Nanobody substitutions against Stage 0 sporulation protein A homolog

Target, Stage 0 sporulation protein A homolog from Eubacteriales: MIHIAIVEDEAFYVQQIQNYMERYRQESRREISVTVYSDGEDILDNYKGDYDIILMDIQMRFMDGMTAAKNIRKLDDAVVIMFITNMTQYAVQGYEVDALDYIIKPVEYFAFSQKLEKAVGRIRRRKRFYVTIPVEEGIQKLDVSSIYYIEARGHQAVYRTDSGAYTARAALKDLEGAMEQHGFYRCSKGYLVNMNLVEGISGGDCIIHGEKIPIGRSKKKEFMECLIRYMNMEGN

Starting nanobody, numbered sequentially: QVQLQESGGGLVQAGGSLRLSCAASGSIVSSNSTTWYRQAPGKQREWVATMTRDGYLLYASSVEGRFTLSRDNAKNTVYLQMNSLKPEDTAVYYCNLRKGGERYWGQGTQVTVSS

The two are predicted to dock like this:
């Protein structure tokens, strides 16, 4: 899901951009969520850093878009910012806020779609958390969000990730506290699972990455409570 | 309806200080963003500073380091402390509060900075 914010105070342009966004969604087959703000202050007012791309008009009634972008960068240095404007004289100031590009009004769909596809290609991961694990040939750095689960194997821990399996000398009891901060749960003596990636439960097992991972009998109630919280937090 | 009243404006020499107050009706300052704007004669309204709903303090580059926002929730009041004032700070200062998608404005307070 790509989260896009549109900041524009003129209803005509809001409607035009929303129409183009719907066409782009259908043609690209990308999953896109759109939130519209009518002012630069509105997007700042409870900013949680939840957008991948911000489409921003510069000339607005209350807080102009360049001012809004500068303040967004104080809160979020990763979001892709792209201006949609009739004011090209701000190109140098766009560098100051690390803006990707400008779309010049009046907006044509082809130009919009091309620039938006460029912006999608520049989406950066927010607040990446890494763990560093000692492996046989040295040190491996892993993105925590890529780890499905950690399996105990004797005196070793096997990290199952989207890029493969990594084995380190560690006990799950020693990893549990640190990994819980990233949504992991010790569902049994042999497994520490990423609750953000659990697909469901079947027959006393949790389903993750198409695999069945056993849930300890004493952990089953707590696991269900945790899973419901994670599913509710991610539903929308 | 929200009612806002600015106060604390006046005449001051360059380098001086003033503290503006924005008093709101009801207990709404702690849960809504409050913004100061200013407008000099013949010029467009200019954003000065915002206290966001989450408590972030945002300042225009022209005032950063000289102006400071604060609030008193018990008095339902937001303050703008203006230090090291310059003649170009001369304007009518307006308080704005956003609630439920609506903007509420005070009548403004005059700040005049003489050289």
């Amino acid at each position: 899901m790509i989260h896009i914010a549109i900041v524009e105070d003129e209803a005509f342009y809001v409607q035009q951009i929303q129409n183009y966004m719907e066409r782009y969604r259908q043609e690209s087959r990308r999953e896109i969520s759109v939130t519209v703000y009518s002012d630069g202050e509105d997007i700042l007012d409870n900013y949680k850093g939840d957008y991948d791309i911000i489409l921003m008009d510069i000339q607005m009634r209350f807080m102009d878009g360049m001012t809004a972008a500068k303040n967004i960068r104080k809160l979020d240095d990763a979001v892709v910012i792209m201006f949609i404007t009739n004011m090209t004289q701000y190109a140098v100031q766009g560098y100051e806020v690390d803006a990707l590009d400008y779309i010049i009004k009046p907006v044509e769909y082809f130009a919009f779609s091309q620039k938006l596809e460029k912006a999608v290609g520049r989406i950066r991961r927010r607040k990446r958390f890494y763990v560093t694990i000692p492996v046989e040939e040295g040190i491996q750095k892993l993105d925590v969000s890529s780890i499905y689960y950690i399996e105990a194997r004797g005196h070793q821990a096997v990290y199952r990730t989207d890029s493969g399996a990594y084995t380190a000398r560690a006990a799950l009891k020693d990893l549990e506290g640190a990994m819980e901060q990233h949504g992991f749960y010790r569902c049994s003596k042999g497994y520490l699972v990423n609750m953000n990636l659990v697909e469901g439960i079947s027959g006393g097992d949790c389903i993750i990455h198409g695999e069945k991972i056993p849930i300890g009998r004493s952990k089953k109630k707590e696991f269900m409570e945790c899973l419901i919280r994670y599913m509710n937090m991610e539903g929308n | 309806q929200v009612q806002l009243q600015e106060s604390g404006g006046g005449l001051v020499q360059a380098g001086g200080s003033l503290r503006l107050s924005c008093a709101a009706s009801g207990s709404i300052v702690s849960s809504n963003s409050t913004t100061w704007y200013r407008q000099a004669p013949g010029k467009q309204r200019e954003w000065v500073a915002t206290m966001t709903r989450d408590g972030y303090l945002l300042y225009a580059s022209s005032v950063e380091g000289r102006f400071t926002l604060s609030r008193d929730n018990a008095k339902n009041t937001v303050y703008l402390q203006m230090n090291s004032l310059k003649p170009e700070d001369t304007a009518v200062y307006y308080c704005n509060l956003r609630k439920g998608g609506e903007r509420y404005w005070g009548q403004g307070t005059q700040v005049t900075v003489s050289s």

All structures and binding outcomes described here were computed, not measured.

The first design made T50I in the nanobody's CDR2, and the modelled interface improved. T50 had only grazed target E41, whereas the larger isoleucine packed against it, probably covering the nonpolar stretch of the glutamate side chain. Nanobody R45 also gained contact with target F62. This design became the template, the basis for further substitutions.

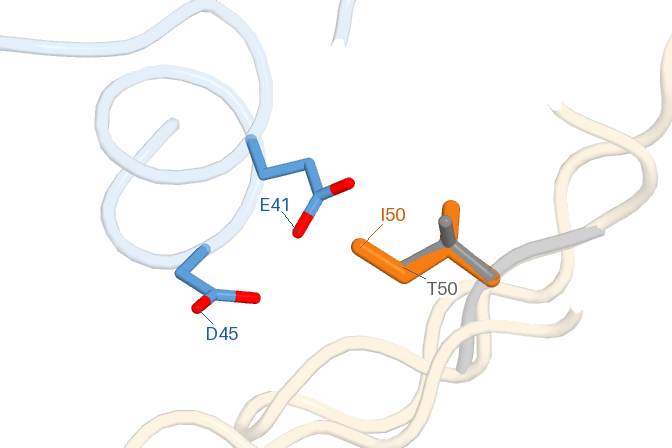
T50I near target E41 and D45, with the old side chain gray, the new one orange and target residues blue. These views use one predicted model apiece and draw its polar contacts as dashes; the text counts only contacts that most of the models share.

With T52A/D54E in CDR2, predicted affinity decreased. A52 still lay against target D45, but position 54 traded its salt bridge to target K48 for packing against target N46. That loss may have outweighed a new hydrogen bond from nanobody Y56 to the backbone of target Y47, although the substitutions were not separated. Neither was kept.

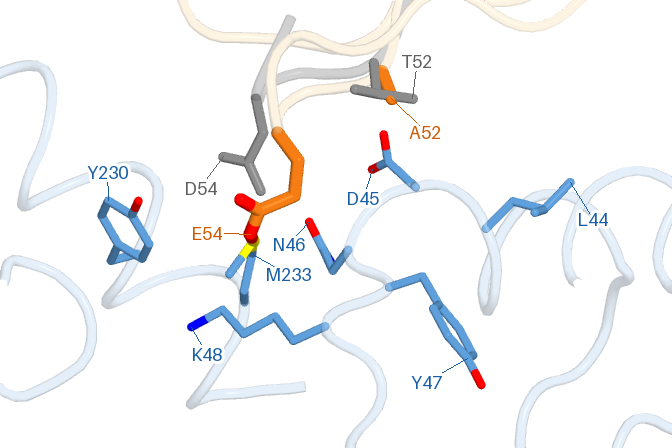
T52A/D54E with target L44, D45, N46, Y47 and K48.

L58F/R98L gave a poorer predicted binder and was dropped. In CDR3, R98 had formed salt bridges with target D42 and D45, while leucine merely brushed D42. The pose shifted, F58 in CDR2 added target L75 to its contacts, and nanobody R53 paired with D45. Removing a positive charge from this acidic helix was a plausible cost, but F58 may have contributed.

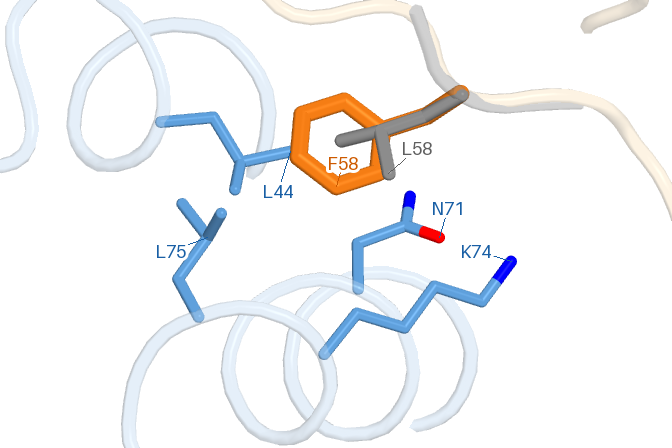
L58F among target L44, N71, K74 and L75.

T35S/R53K was computed to be favorable. In CDR1, serine kept the hydrogen bond to target E41 without threonine's packing, suggesting that the hydroxyl was the useful part. In CDR2, K53 retained the hydrogen bond from its backbone to target D45 and also rested against that residue. Both entered the template, their separate contributions unknown.

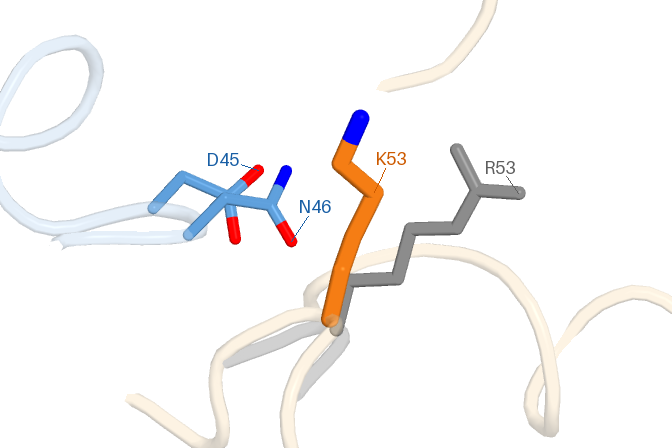
R53K beside target D45 and N46.

K53S/Y56L/N96Y left predicted affinity about the same. S53 hydrogen-bonded to target D45 and N46, and L56 met target L75 as tyrosine had. In CDR3, where N96 had hardly reached target E41, Y96 packed against it and hydrogen-bonded to target D39. However, the pose shifted, breaking the nanobody's S33 hydrogen bond to D45 and its R103 salt bridge to E41. Like charges also drew together, nanobody D54 near target D45 and nanobody R103 near target R61. Gains and losses apparently cancelled, and the template stayed.

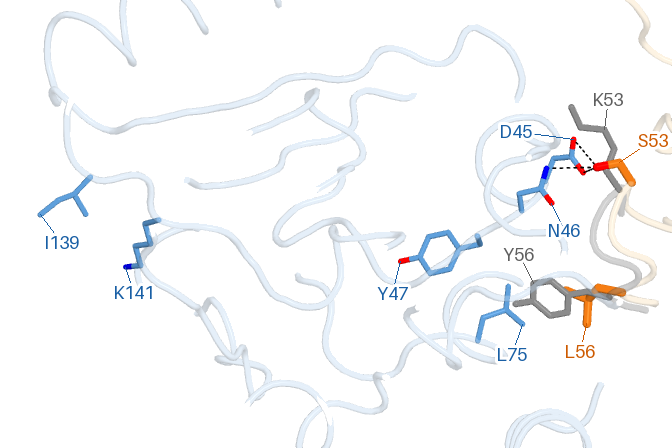
K53S/Y56L with target D45, N46, Y47 and L75.

D54Q alone was computed to be roughly neutral. In this template D54 lay against target N46. Glutamine instead touched target A178 and Q181, with a backbone-to-backbone hydrogen bond to A178. One set of contacts seemed as useful as the other, and the design was not adopted.

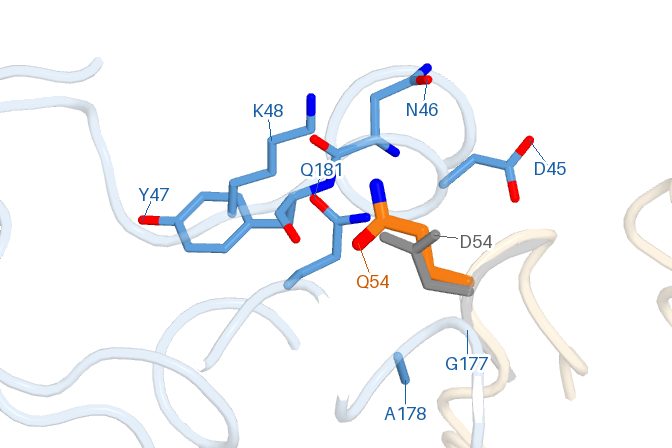
D54Q with target N46, K48, A178 and Q181.

I50V/R98G/R103N was expected to hurt badly. The nanobody could not be placed reliably, so only the old contacts offered clues. I50 had packed against target E41, R98 had formed salt bridges with target D42 and D45, and R103 had paired with target D39 and E41 while lying against F62. Removing both CDR3 arginines probably left this acidic patch without its main partners, though the smaller valine could also have mattered. The template was retained.

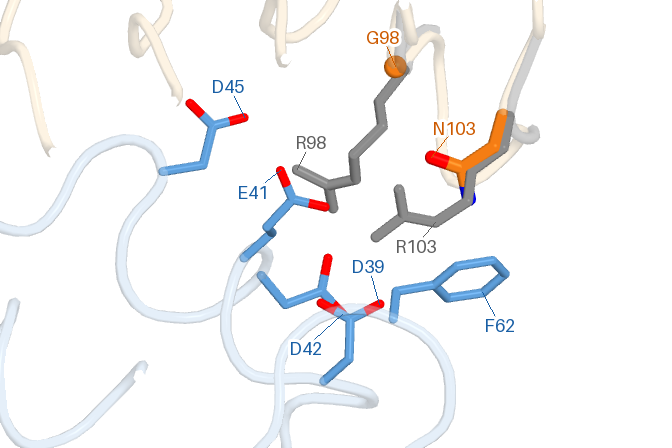
R98G/R103N laid onto the template's pose, with target D39, E41, D42, D45 and F62.

Predicted affinity decreased sharply with I50D/N96L, which was discarded. Again no trustworthy pose emerged. Aspartate would put a negative charge where isoleucine had met target E41, and leucine would remove a polar group from the edge of the same glutamate. Repulsion was a likely explanation, but neither substitution was tried alone.

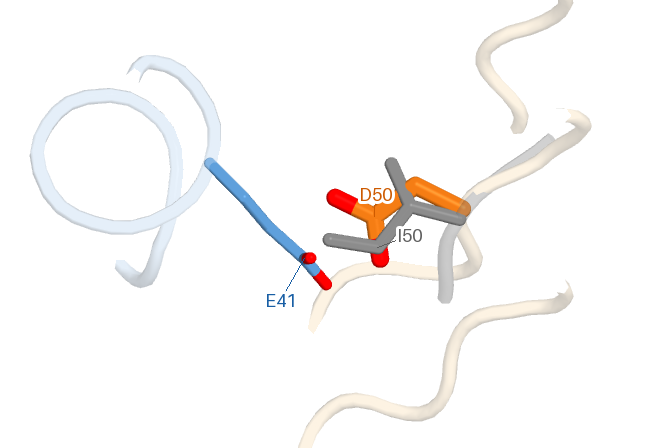
I50D and target E41.

With T52N alone, the modelled interface deteriorated greatly. Threonine had packed against target D45, whereas asparagine only skimmed target L44 and D45. Neighbouring nanobody K53 also lost its backbone hydrogen bond and packing with D45, suggesting that asparagine unseated this version of the CDR2 loop. The template was unchanged.

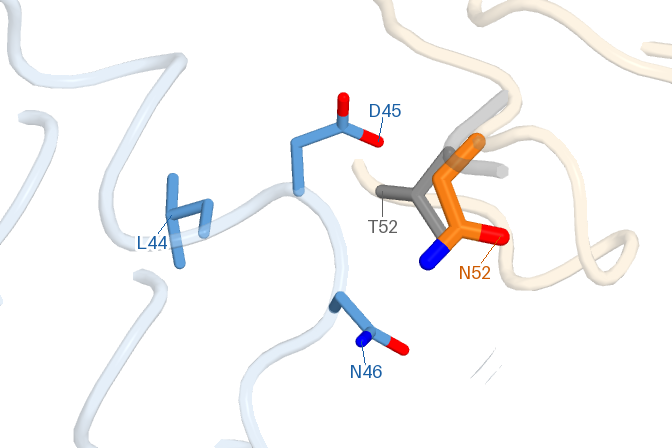
T52N near target L44, D45 and N46.

R103L was a far poorer predicted binder and was set aside. Leucine preserved the contact with target F62 but could not replace the salt bridges to target D39 and E41. The pose moved, and nanobody R98 left target D42 and D45 for D39. Hydrophobic contact thus appeared insufficient at 103, where the charge may also have kept the other arginine in place.

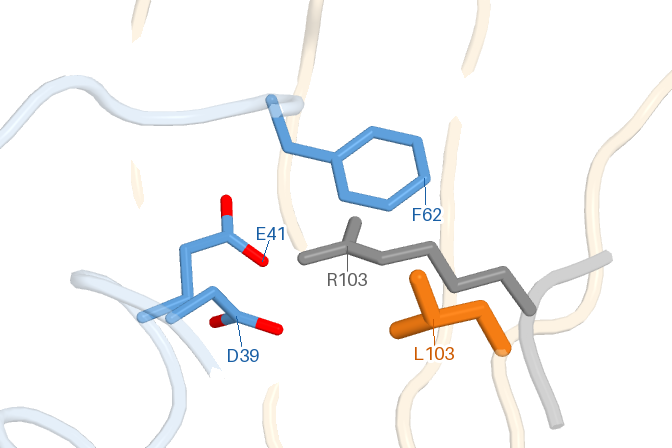
R103L with target D39, E41 and F62.

Y59S in CDR2 made little difference to predicted affinity. This position hydrogen-bonded to target K74 through its backbone both before and after, which probably explained why the ring was dispensable. Nanobody R98 lost its packing against target D42 but kept the salt bridge. The template retained tyrosine.

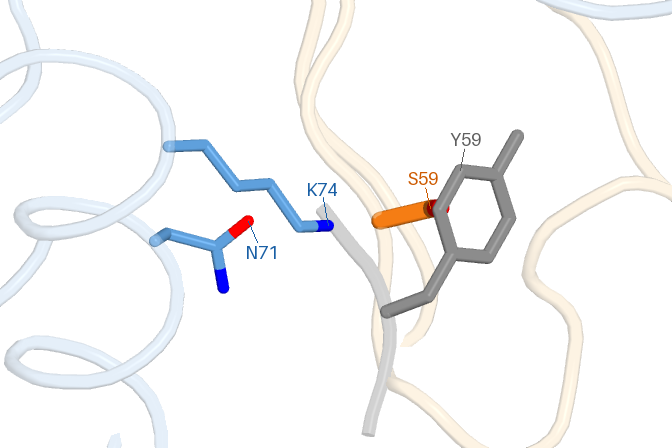
Y59S beside target N71 and K74.

Next came T52N/D54Q/Y56N, and predicted affinity increased. This time N52 kept the packing against target D45 and added a hydrogen bond to the backbone of target L44. Q54 hydrogen-bonded to target N46, which aspartate had only touched, and reached target K48, while N56 stayed against target L75. Nanobody S33 and K53 now hydrogen-bonded to the backbone of D45, although R98 lost its packing against target E41. Amides can both donate and accept hydrogen bonds, which suits the exposed polar groups at a helix end. Since T52N alone had been strongly unfavorable and D54Q neutral, the loop's residues seemed to depend on one another, and Y56N was never isolated. All three entered the template.

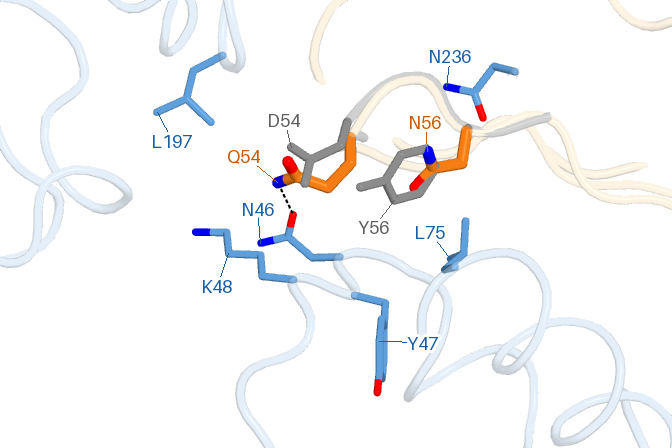
D54Q/Y56N with target N46, Y47, K48 and L75.

S35T/L58F/R103I was computed to be strongly unfavorable and was not kept. Neither T35 nor I103 held a stable contact, so the serine's hydrogen bond to target E41 disappeared along with the arginine's links to target D39, E41 and F62. F58 lost leucine's contact with target K74. Nanobody W47 and S33 also lost hydrogen bonds to E41 and the target D45 backbone, respectively. Nanobody R98 again picked up D39, as it had with R103L.

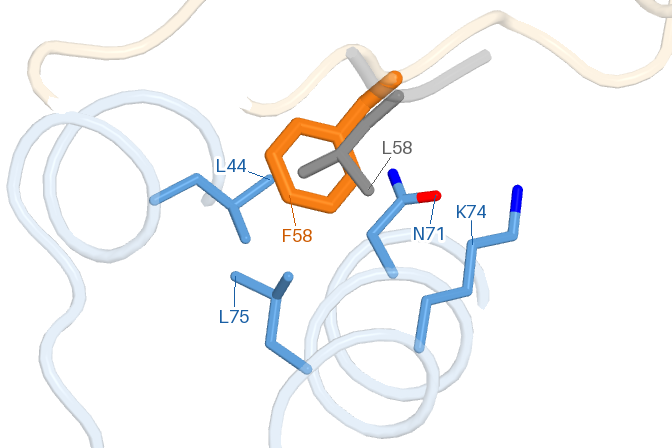
L58F from S35T/L58F/R103I, with target L44, N71, K74 and L75.

S35T/L58F, with R103 left in place, also made the modelled interface deteriorate sharply. The substituted residues' own contacts did not explain this: T35 still hydrogen-bonded to target E41, and F58 met target L44, N71, K74 and L75 as leucine had. Elsewhere, the same W47 and S33 hydrogen bonds broke, and nanobody Y37 stopped packing against E41. Extra bulk at either position may have disturbed these residues. The template stood.

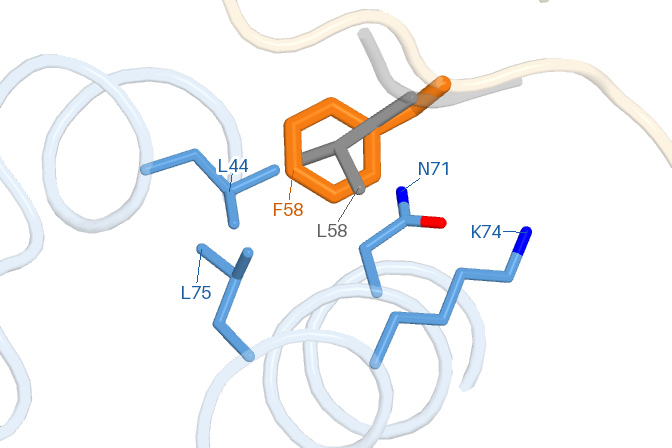
L58F from S35T/L58F, with target L44, N71, K74 and L75.

T34V in CDR1 was expected neither to help nor to hurt. Threonine and the similarly shaped valine both lacked any lasting contact with the target, and the substitution was not carried forward.

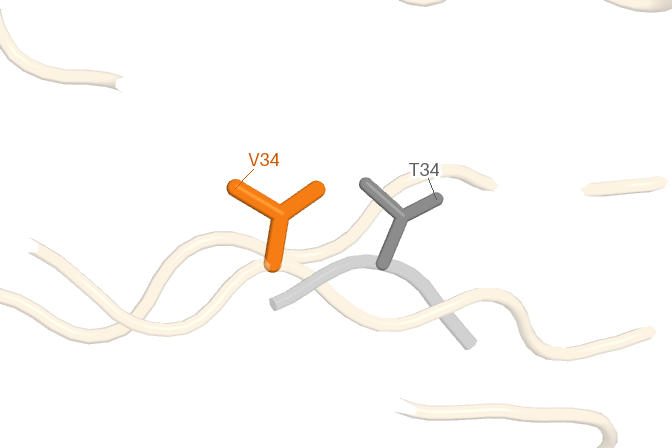
T34V, with no target residue close enough to draw.

The best design overall carried T35S/T50I/T52N/R53K/D54Q/Y56N. It was a far better predicted binder than the starting nanobody, and its interface was modelled with confidence.

Final nanobody: QVQLQESGGGLVQAGGSLRLSCAASGSIVSSNSTSWYRQAPGKQREWVAIMNKQGNLLYASSVEGRFTLSRDNAKNTVYLQMNSLKPEDTAVYYCNLRKGGERYWGQGTQVTVSS

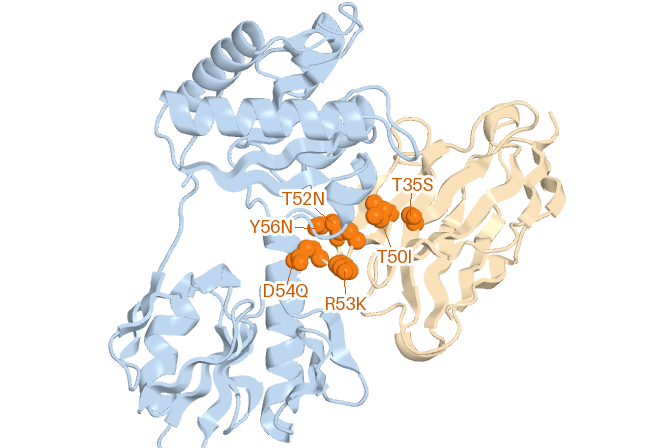
The final complex, with the target pale blue, the nanobody pale orange and side chains that differ from the start as orange spheres.

The predictions favored a binder that met the target's acidic patch with two CDR3 arginines, R103 for D39 and E41, and R98 for D42 and D45. The evidence was clearest for R103, the only one of the pair replaced alone. Around target E41, they favored a small hydroxyl side chain at 35 and isoleucine at 50. The nanobody's framework aromatics Y37, W47 and W105 covered target F62, M63 and T67, and its E64 paired with target K74, but none of these was varied.

In CDR2, the predictions favored N52, Q54 and N56 as a set alongside K53, with leucine at 58 against target L44, N71, K74 and L75. Positions 34 and 59 each tolerated the one substitution tried. The changes to avoid were removing the CDR3 arginines, introducing N52 alone and, on the evidence of combined substitutions only, placing an acid at 50 or phenylalanine at 58.